A binder for this site on Regulator of microtubule dynamics protein 1, from Didymodactylos carnosus, had to solve a problem of mixed chemistry. The largely helical surface placed tryptophan, isoleucine and leucine side chains, which are favorably hidden from water, beside charged groups, which are costly to bury without a partner.

The target sequence was: MARINYKLSEKTRDNRLKKQLIENGFHYVEQALKSGKHNYSVHKWYAILLNAKSQFNSSEEQIQNTFEIKKHFQEAIRLNPTDAMSYYFLGIWHYEVAHLSTWKQRITKLIYGESPQSTIREALKYFILAEEIDPGFYNKNMLMLVKCYYELNAKPLAMEFAKIILEKECKTNEDQEIYNEVIQLIPKIKKLKTFKGQMG

The starting design, an 83-residue minibinder with two helices at the interface, was: MSKEELEILIKNAKKTLKKLKDKIEDAYDYKKLLLKYYKEGKVSTETVEEILEEMDDFIEETKEKAEKKKEVLKKLEKELKKQ

Structure prediction before any mutation:
Amino acid sequence: MARINYKLSEKTRDNRLKKQLIENGFHYVEQALKSGKHNYSVHKWYAILLNAKSQFNSSEEQIQNTFEIKKHFQEAIRLNPTDAMSYYFLGIWHYEVAHLSTWKQRITKLIYGESPQSTIREALKYFILAEEIDPGFYNKNMLMLVKCYYELNAKPLAMEFAKIILEKECKTNEDQEIYNEVIQLIPKIKKLKTFKGQMG
Amino acid sequence: MSKEELEILIKNAKKTLKKLKDKIEDAYDYKKLLLKYYKEGKVSTETVEEILEEMDDFIEETKEKAEKKKEVLKKLEKELKKQ
Repeated sequence: MARINYKLSEKTRDNRLKKQLIENGFHYVEQALKSGKHNYSVHKWYAILLNAKSQFNSSEEQIQNTFEIKKHFQEAIRLNPTDAMSYYFLGIWHYEVAHLSTWKQRITKLIYGESPQSTIREALKYFILAEEIDPGFYNKNMLMLVKCYYELNAKPLAMEFAKIILEKECKTNEDQEIYNEVIQLIPKIKKLKTFKGQMG
Repeated sequence: MSKEELEILIKNAKKTLKKLKDKIEDAYDYKKLLLKYYKEGKVSTETVEEILEEMDDFIEETKEKAEKKKEVLKKLEKELKKQ
């Protein structure tokens, strides 16, 4: 139920219906967690839906939810270390934390006593692990590899994965959106300077 | 440029514009939260002023990106109408 509500919310343009689908999905996973604390999928979907639900919450609630989201993705991985999607979502968590602005980190520390910290390299490690576990499982994971390599000035690797995405068949609207995003990234990647020291 | 290619570019521009607008709104929500903590005496005046300066710079930069994207969107929509 939680997965279906989340998948429908991703396809819905009506923000009110999207919110209802996410809230319904979160309710199901909350109930499942009460008796399913040893089930990796329950932890995974709890974290996914808590993150989606946070987009409709106050900033204070979003900050508090950030730490809980990470905890549940980590637990999903501990319970099933071969689920590529769990690594992908934890990579997303690290990527978003790495992009927190300085003012957001400072406000988070004031409210919560600490701010989550991460780096693009940390996010990259999780996206690489996900791809190694299940090569080609999700075009969005490959897009995140392109973005991380771009931000780290790793031009050859960013271009390699960009080319792989452009060669894949677009089976869904999401695949087409990812393709289009890569097209927009390519000029930026080409502007990166390639230094032998960075390559070797 | 084909009608289909223009529609994709317009859709992507609208998505980017929404994201930029959401970032600005989020920053204003955090500003309210910061000022609440300042009124409660939980943060010094110096600290609040430093954070507000960073937030105002972020908001201004994000508004500039949004205005540039609005101009791109207008041009794409004009081109689509010629089709």

All structures and changes in binding described here were predicted by computation, and none was observed experimentally. Each step made several replacements in the incumbent, the best design up to that point, and was judged against it.

## Step 1: Positions 26 and 27

In the binder's first helix, aspartate 26 was changed to glutamate and alanine 27 to phenylalanine. Asp26 had formed a salt bridge with the target's Lys104, and Ala27 had rested against its Trp103.

Predicted binding was essentially unchanged, and the starting design remained the incumbent. Both new residues kept the old partners, while the binder's Asp29 gained a hydrogen bond to the target's Ser59. This edge apparently had room for a longer acid and a phenyl ring.

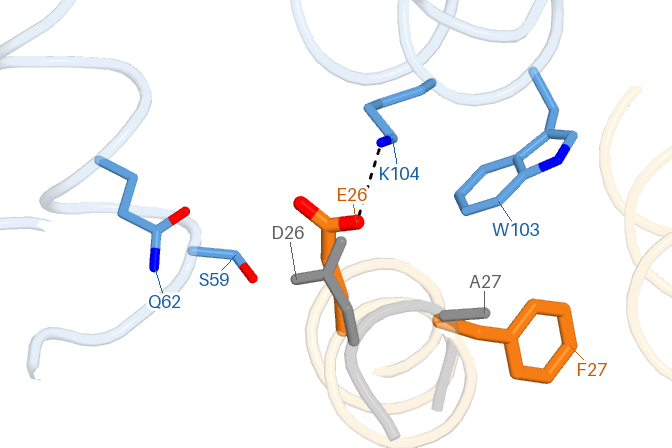
Aspartate 26 to glutamate and alanine 27 to phenylalanine near Trp103 and Lys104, with old side chains gray, new ones orange and target residues blue. Dashes in these pictures mark polar contacts in a single prediction; the text counts only contacts that most of the models share.

## Step 2: Positions 34 and 51

Leucine 34 to methionine was paired with isoleucine 51 to tyrosine. Leu34 had touched the target's Ile107 from the first helix, and Ile51 had met its Trp103, Arg106 and Ile107 from the second.

The variant was a much poorer predicted binder and was discarded. It could not be placed reliably on the target, so its contacts were unknown. Tyrosine may have fitted badly where a compact aliphatic group had been, although methionine could have contributed.

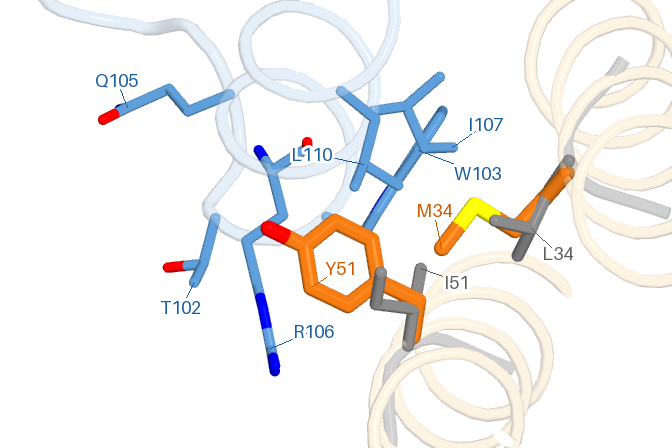
Isoleucine 51 to tyrosine and leucine 34 to methionine, laid onto the earlier design's pose near the target's Trp103, Arg106 and Ile107.

## Step 3: Positions 36 and 51

This step changed lysine 36 to glutamine and isoleucine 51 to alanine. Lys36 had only grazed the target's Glu60, whereas Ile51 lay against the hydrophobic patch around its Ile107.

The predicted effect was strongly negative, and the incumbent stood. Gln36 had no lasting contact, and Ala51 scarcely reached the target's Arg106 and Ile107. Elsewhere, the binder's Tyr37 gained a hydrogen bond to the backbone of target Ile111, and its Thr47 met target Leu110. These probably could not offset the nonpolar packing lost at position 51.

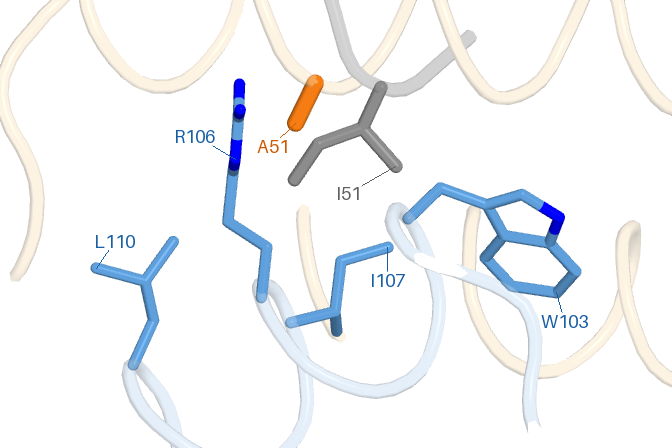
Isoleucine 51 to alanine, beside the target's Trp103, Arg106, Ile107 and Leu110.

## Step 4: Positions 33 and 50

The replacements were leucine 33 to arginine and glutamate 50 to aspartate. Leu33 had lain against the target's Glu60 and Ile111, and Glu50, in the second helix, had paired with its Arg106.

The predicted effect was neutral, so neither was retained. Arg33 exchanged the Ile111 contact for a salt bridge with Glu60, and Asp50 still reached Arg106. The binder's Tyr37 gained a hydrogen bond to the backbone of target Leu110, while its Tyr30 lost contact with target Ile63. Polar gains may have balanced the lost packing.

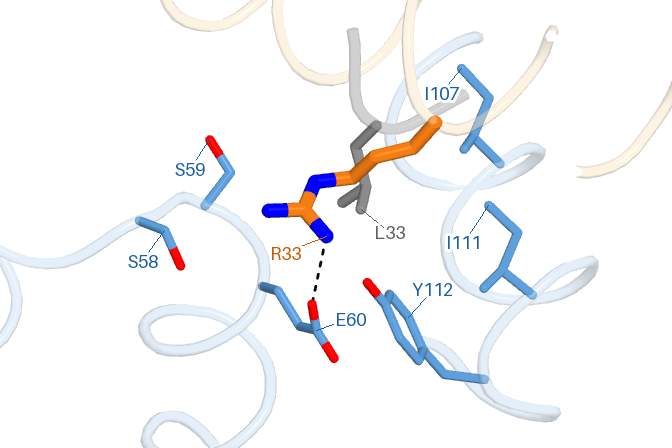
Leucine 33 to arginine, near the target's Glu60 and Ile111.

## Step 5: Positions 15 and 51

Lysine 15 to asparagine accompanied isoleucine 51 to tryptophan. Lys15 had formed a salt bridge with the target's Glu177, away from the patch that Ile51 covered.

This design was predicted to bind far more weakly and was set aside. Asn15 made no persistent contact, and Trp51 touched the target's Arg106, Ile107 and Leu110 but not Trp103. With both smaller and larger residues now tried, shape seemed to matter at position 51, though the lost salt bridge was another possible cause.

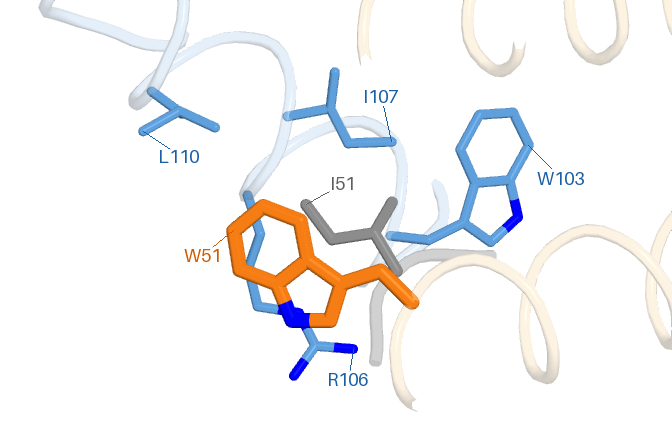
Isoleucine 51 to tryptophan, among the target's Trp103, Arg106, Ile107 and Leu110.

## Step 6: Positions 27 and 30

Alanine 27 was changed to tryptophan and tyrosine 30 to phenylalanine. Ala27 had touched only the target's Trp103, while Tyr30 had spread across its Ser59, Ile63, Trp103, Lys104 and Ile107.

A much poorer predicted binder resulted, leaving the incumbent in place. Both new rings kept the same partners, so the contacts did not explain the decline. Either the bulk of the indole or the missing hydroxyl could have been responsible.

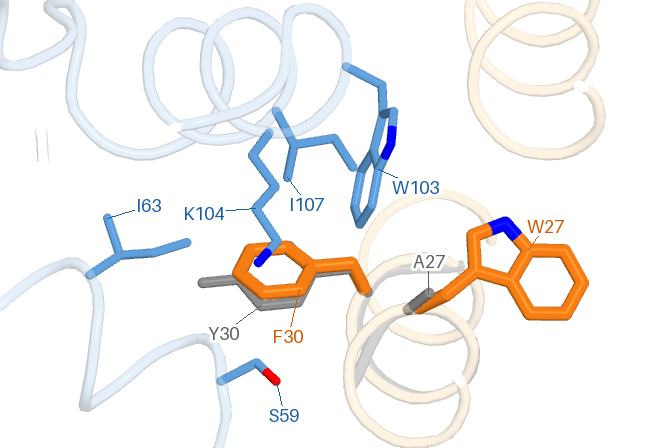
Tyrosine 30 to phenylalanine and alanine 27 to tryptophan, near the target's Ile63, Trp103, Lys104 and Ile107.

## Step 7: Positions 27, 29 and 33

The first helix received alanine 27 to leucine, aspartate 29 to tyrosine and leucine 33 to arginine. Ala27 had adjoined the target's Trp103, Asp29 had brushed its Ser59, and Leu33 had contacted its Glu60 and Ile111.

The predicted effect was severely negative, and nothing was kept. No dependable bound structure emerged. Since Arg33 had been tolerated in step 4, suspicion fell on Leu27, Tyr29 or the combination.

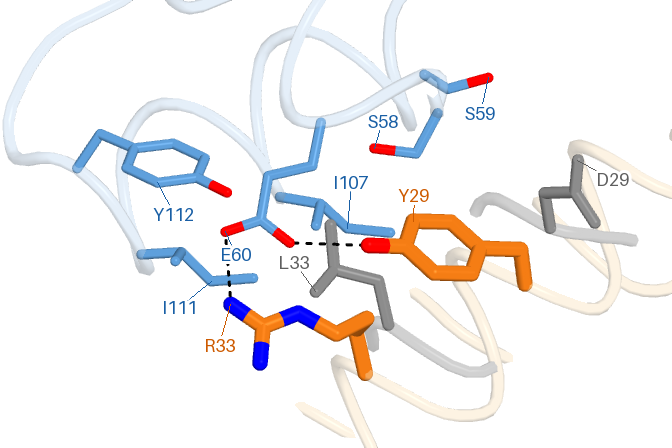
Leucine 33 to arginine and aspartate 29 to tyrosine, near the target's Ser59, Glu60 and Ile111.

## Step 8: Positions 33 and 50

Leucine 33 to asparagine was combined with glutamate 50 to lysine. The former residues had packed against the target's Glu60 and Ile111 and paired with its Arg106, respectively.

The variant was predicted to bind more weakly and was not adopted. Asn33 only skimmed the target's Ile111 and Tyr112, and Lys50 found no stable partner. Unlike step 4, this step gave up packing without a compensating ion pair and put a positive charge near Arg106, and either change could have been costly.

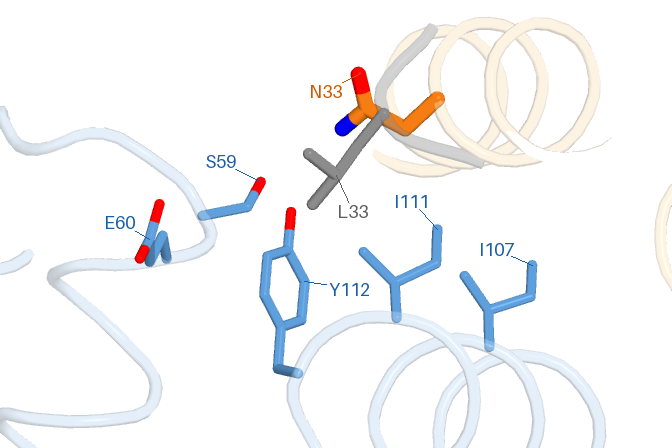
Leucine 33 to asparagine, near the target's Glu60, Ile111 and Tyr112.

## Step 9: Positions 51 and 54

In the second helix, isoleucine 51 was changed to glutamate and glutamate 54 to leucine. Both old residues had touched the target's Trp103 and Arg106, with Glu54 forming a salt bridge to the arginine and Ile51 also covering Ile107.

This was a far poorer predicted binder, and the starting design again remained. Its position on the target was uncertain. The exchange presumably put a carboxylate against nonpolar surface while removing an established ion pair.

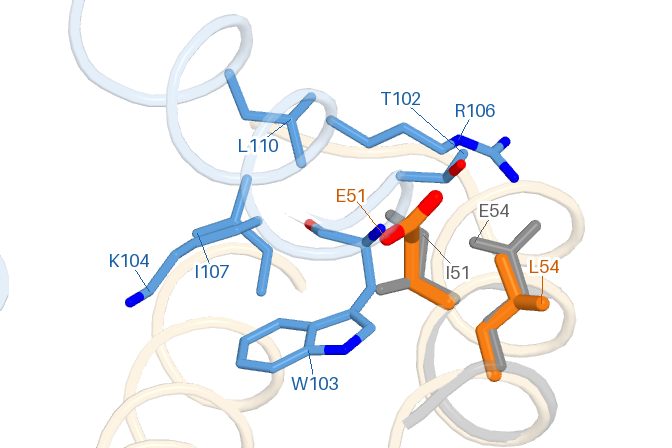
Isoleucine 51 to glutamate and glutamate 54 to leucine, laid onto the earlier design's pose near the target's Trp103, Arg106 and Ile107.

## Step 10: Positions 9, 29 and 50

The replacements were leucine 9 to lysine, aspartate 29 to asparagine and glutamate 50 to aspartate. Leu9 had no consistent target contact, Asp29 lightly touched the target's Ser59, and Glu50 paired with its Arg106.

The design was predicted to bind more tightly and became the incumbent, carrying all three forward. Each new residue behaved like its predecessor, so the contacts offered no explanation. Removing a negative charge near the target's Glu60 might have helped, but no replacement could be credited individually.

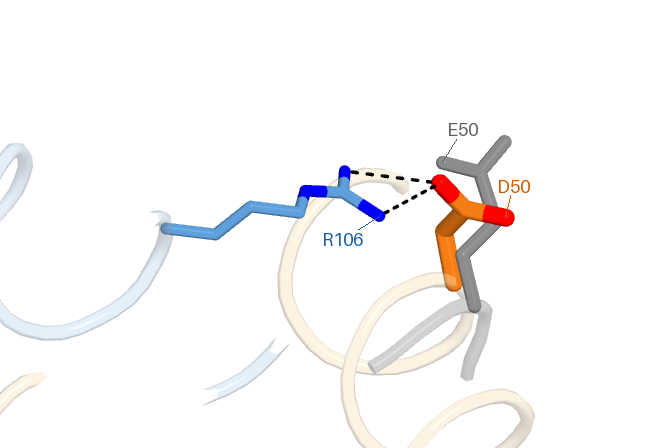
Glutamate 50 to aspartate, beside the target's Arg106.

## Step 11: Positions 11, 55 and 58

Lysine 11 was changed to tyrosine, methionine 55 to leucine and phenylalanine 58 to asparagine. In the new incumbent, Lys11 only grazed the target's Glu177, Met55 touched its Trp103 and Ile107, and Phe58 lay against Trp103.

The predicted effect was negative, and the step 10 design was retained. Tyr11 and Asn58 packed against and hydrogen-bonded to Glu177 and Trp103, respectively. However, Leu55 no longer reached Ile107, and the binder's Glu54 lost its salt bridge to target Arg106. The new hydrogen bonds probably did not repay these losses and the missing aromatic ring.

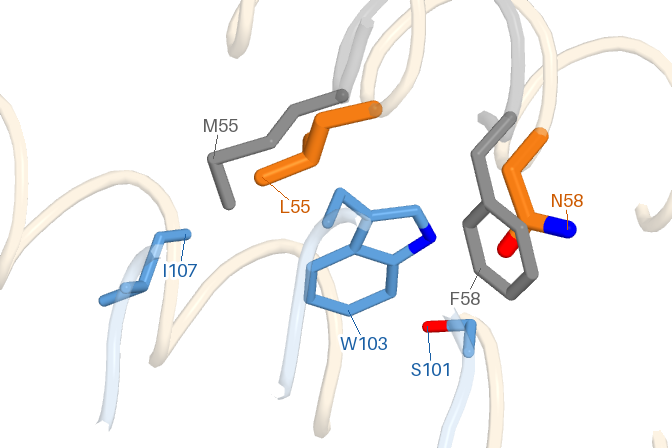
Methionine 55 to leucine and phenylalanine 58 to asparagine, near the target's Ser101, Trp103 and Ile107.

## Step 12: Positions 12 and 58

Asparagine 12 to phenylalanine was made together with phenylalanine 58 to tryptophan. Asn12 had packed against and hydrogen-bonded to the target's Gln184, and Phe58 had contacted its Trp103.

The result was a better predicted binder, which became the incumbent with both replacements. Phe12 lay across the target's Asn180, Glu181 and Gln184, while Trp58 kept Trp103 and extended to Ser101 in the adjoining loop. Even polar side chains have methylene groups on which a ring can rest, so broader packing at either position plausibly outweighed the lost hydrogen bond.

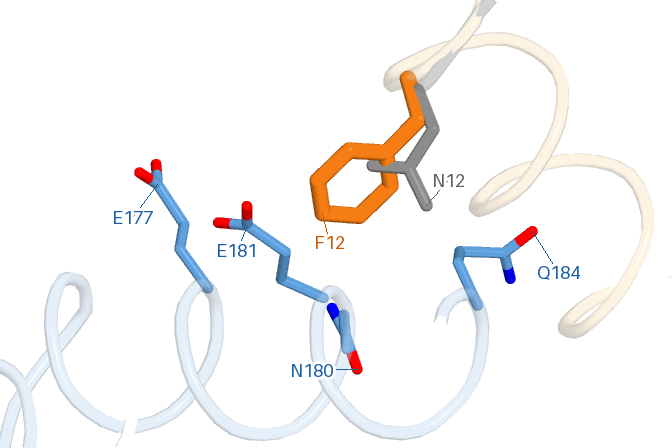
Asparagine 12 to phenylalanine, near the target's Asn180, Glu181 and Gln184.

## Step 13: Positions 40 and 54

This step changed glutamate 40 to alanine and glutamate 54 to aspartate. Glu40 had no regular target partner. Glu54 touched the target's Thr102 and Trp103, hydrogen-bonded to the Trp103 backbone and paired with Arg106.

Predicted binding hardly moved, and the incumbent was kept. Ala40 likewise made no steady contact, and the shorter Asp54 preserved only the interactions with Trp103. The lost salt bridge may have been dispensable because the binder's Asp50 also served Arg106.

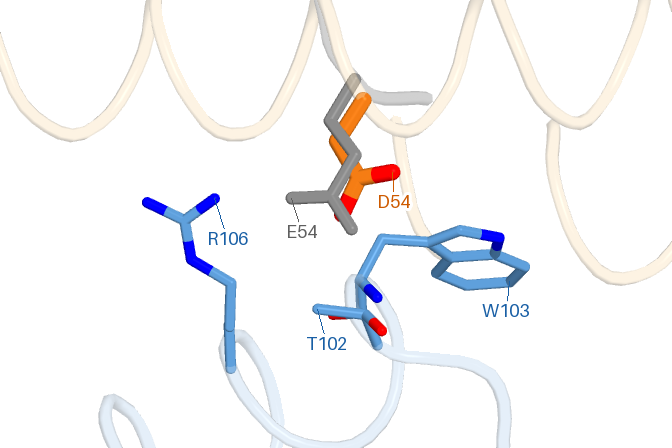
Glutamate 54 to aspartate, beside the target's Thr102, Trp103 and Arg106.

## Step 14: Positions 26 and 77

Aspartate 26 to asparagine was paired with glutamate 77 to glutamine. Asp26 had formed a salt bridge with the target's Lys104, while Glu77, in the second helix, had no sustained target contact.

The variant was predicted to bind about as tightly as the incumbent and did not displace it. Asn26 hydrogen-bonded to the target's Gln62 and Lys104, and Gln77 acquired no partner. A neutral amide apparently could substitute for the ion pair.

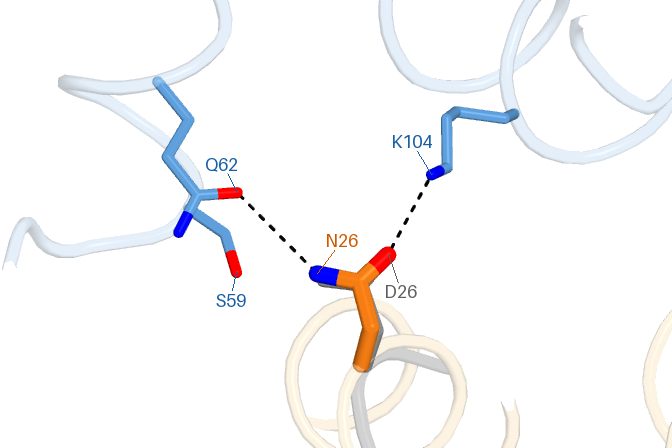
Aspartate 26 to asparagine, near the target's Gln62 and Lys104.

## Step 15: Positions 26 and 30

Aspartate 26 to asparagine was combined with tyrosine 30 to phenylalanine. Asp26 had paired with the target's Lys104, and Tyr30 had covered its Ser59, Ile63, Trp103, Lys104 and Ile107.

Neither design was clearly the better predicted binder, so the incumbent stayed. Asn26 repeated its hydrogen bonds, and Phe30 kept all of tyrosine's partners. The hydroxyl therefore seemed unnecessary, which pointed to Trp27 as the likelier problem in step 6, although the background had since changed.

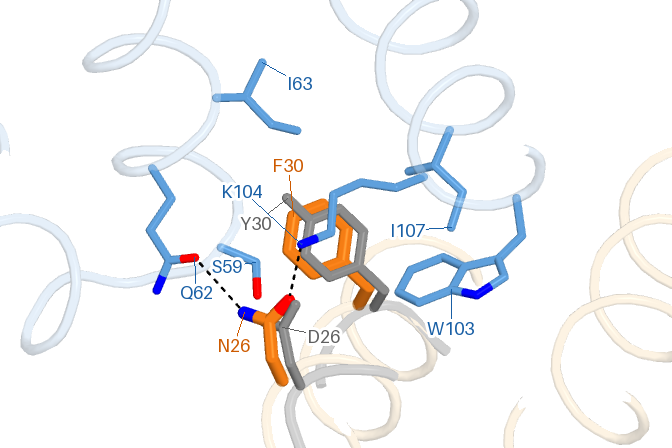
Tyrosine 30 to phenylalanine and aspartate 26 to asparagine, near the target's Gln62, Ile63, Trp103, Lys104 and Ile107.

## The resulting design

The best design overall came from step 12. It carried Lys9, Phe12, Asn29, Asp50 and Trp58, had a confidently modelled interface, and was predicted to bind much more tightly than the starting design.

Its sequence was: MSKEELEIKIKFAKKTLKKLKDKIEDAYNYKKLLLKYYKEGKVSTETVEDILEEMDDWIEETKEKAEKKKEVLKKLEKELKKQ

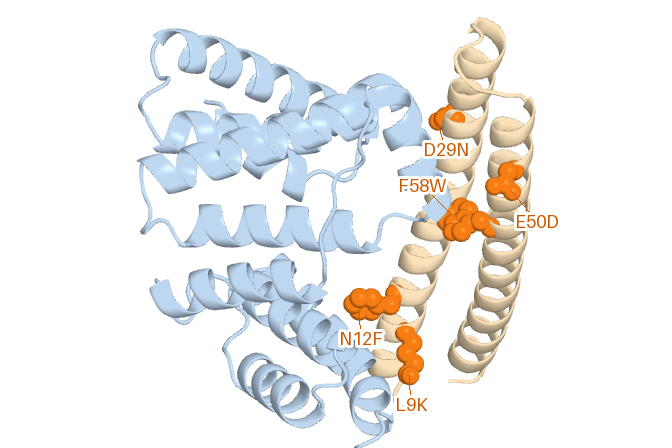
The final complex, with the target pale blue, the binder pale orange and side chains that differ from the start as orange spheres.

The predictions favored close nonpolar packing around the target's Trp103 and Ile107, supplied by an aromatic ring at binder position 30 and by Leu34, Ile51 and Met55. Every variant that replaced Ile51, whether with a smaller, aromatic or charged residue, fared far worse, although each carried another replacement. The binder's Val43 and Tyr37 extended this cover to the target's Leu110 and Ile111. Aromatic residues at binder positions 12 and 58 were favored as a pair, one near the target's Gln184 and the other on its Trp103.

Around this core, the predictions supported an acid at binder position 50 facing target Arg106, either acid at 54, an acid or amide at 26 facing target Lys104, and leucine or arginine at 33. They argued against tryptophan at 27, lysine at 50 together with asparagine at 33, and giving up packing around the target's Trp103 and Ile107 in return for hydrogen bonds.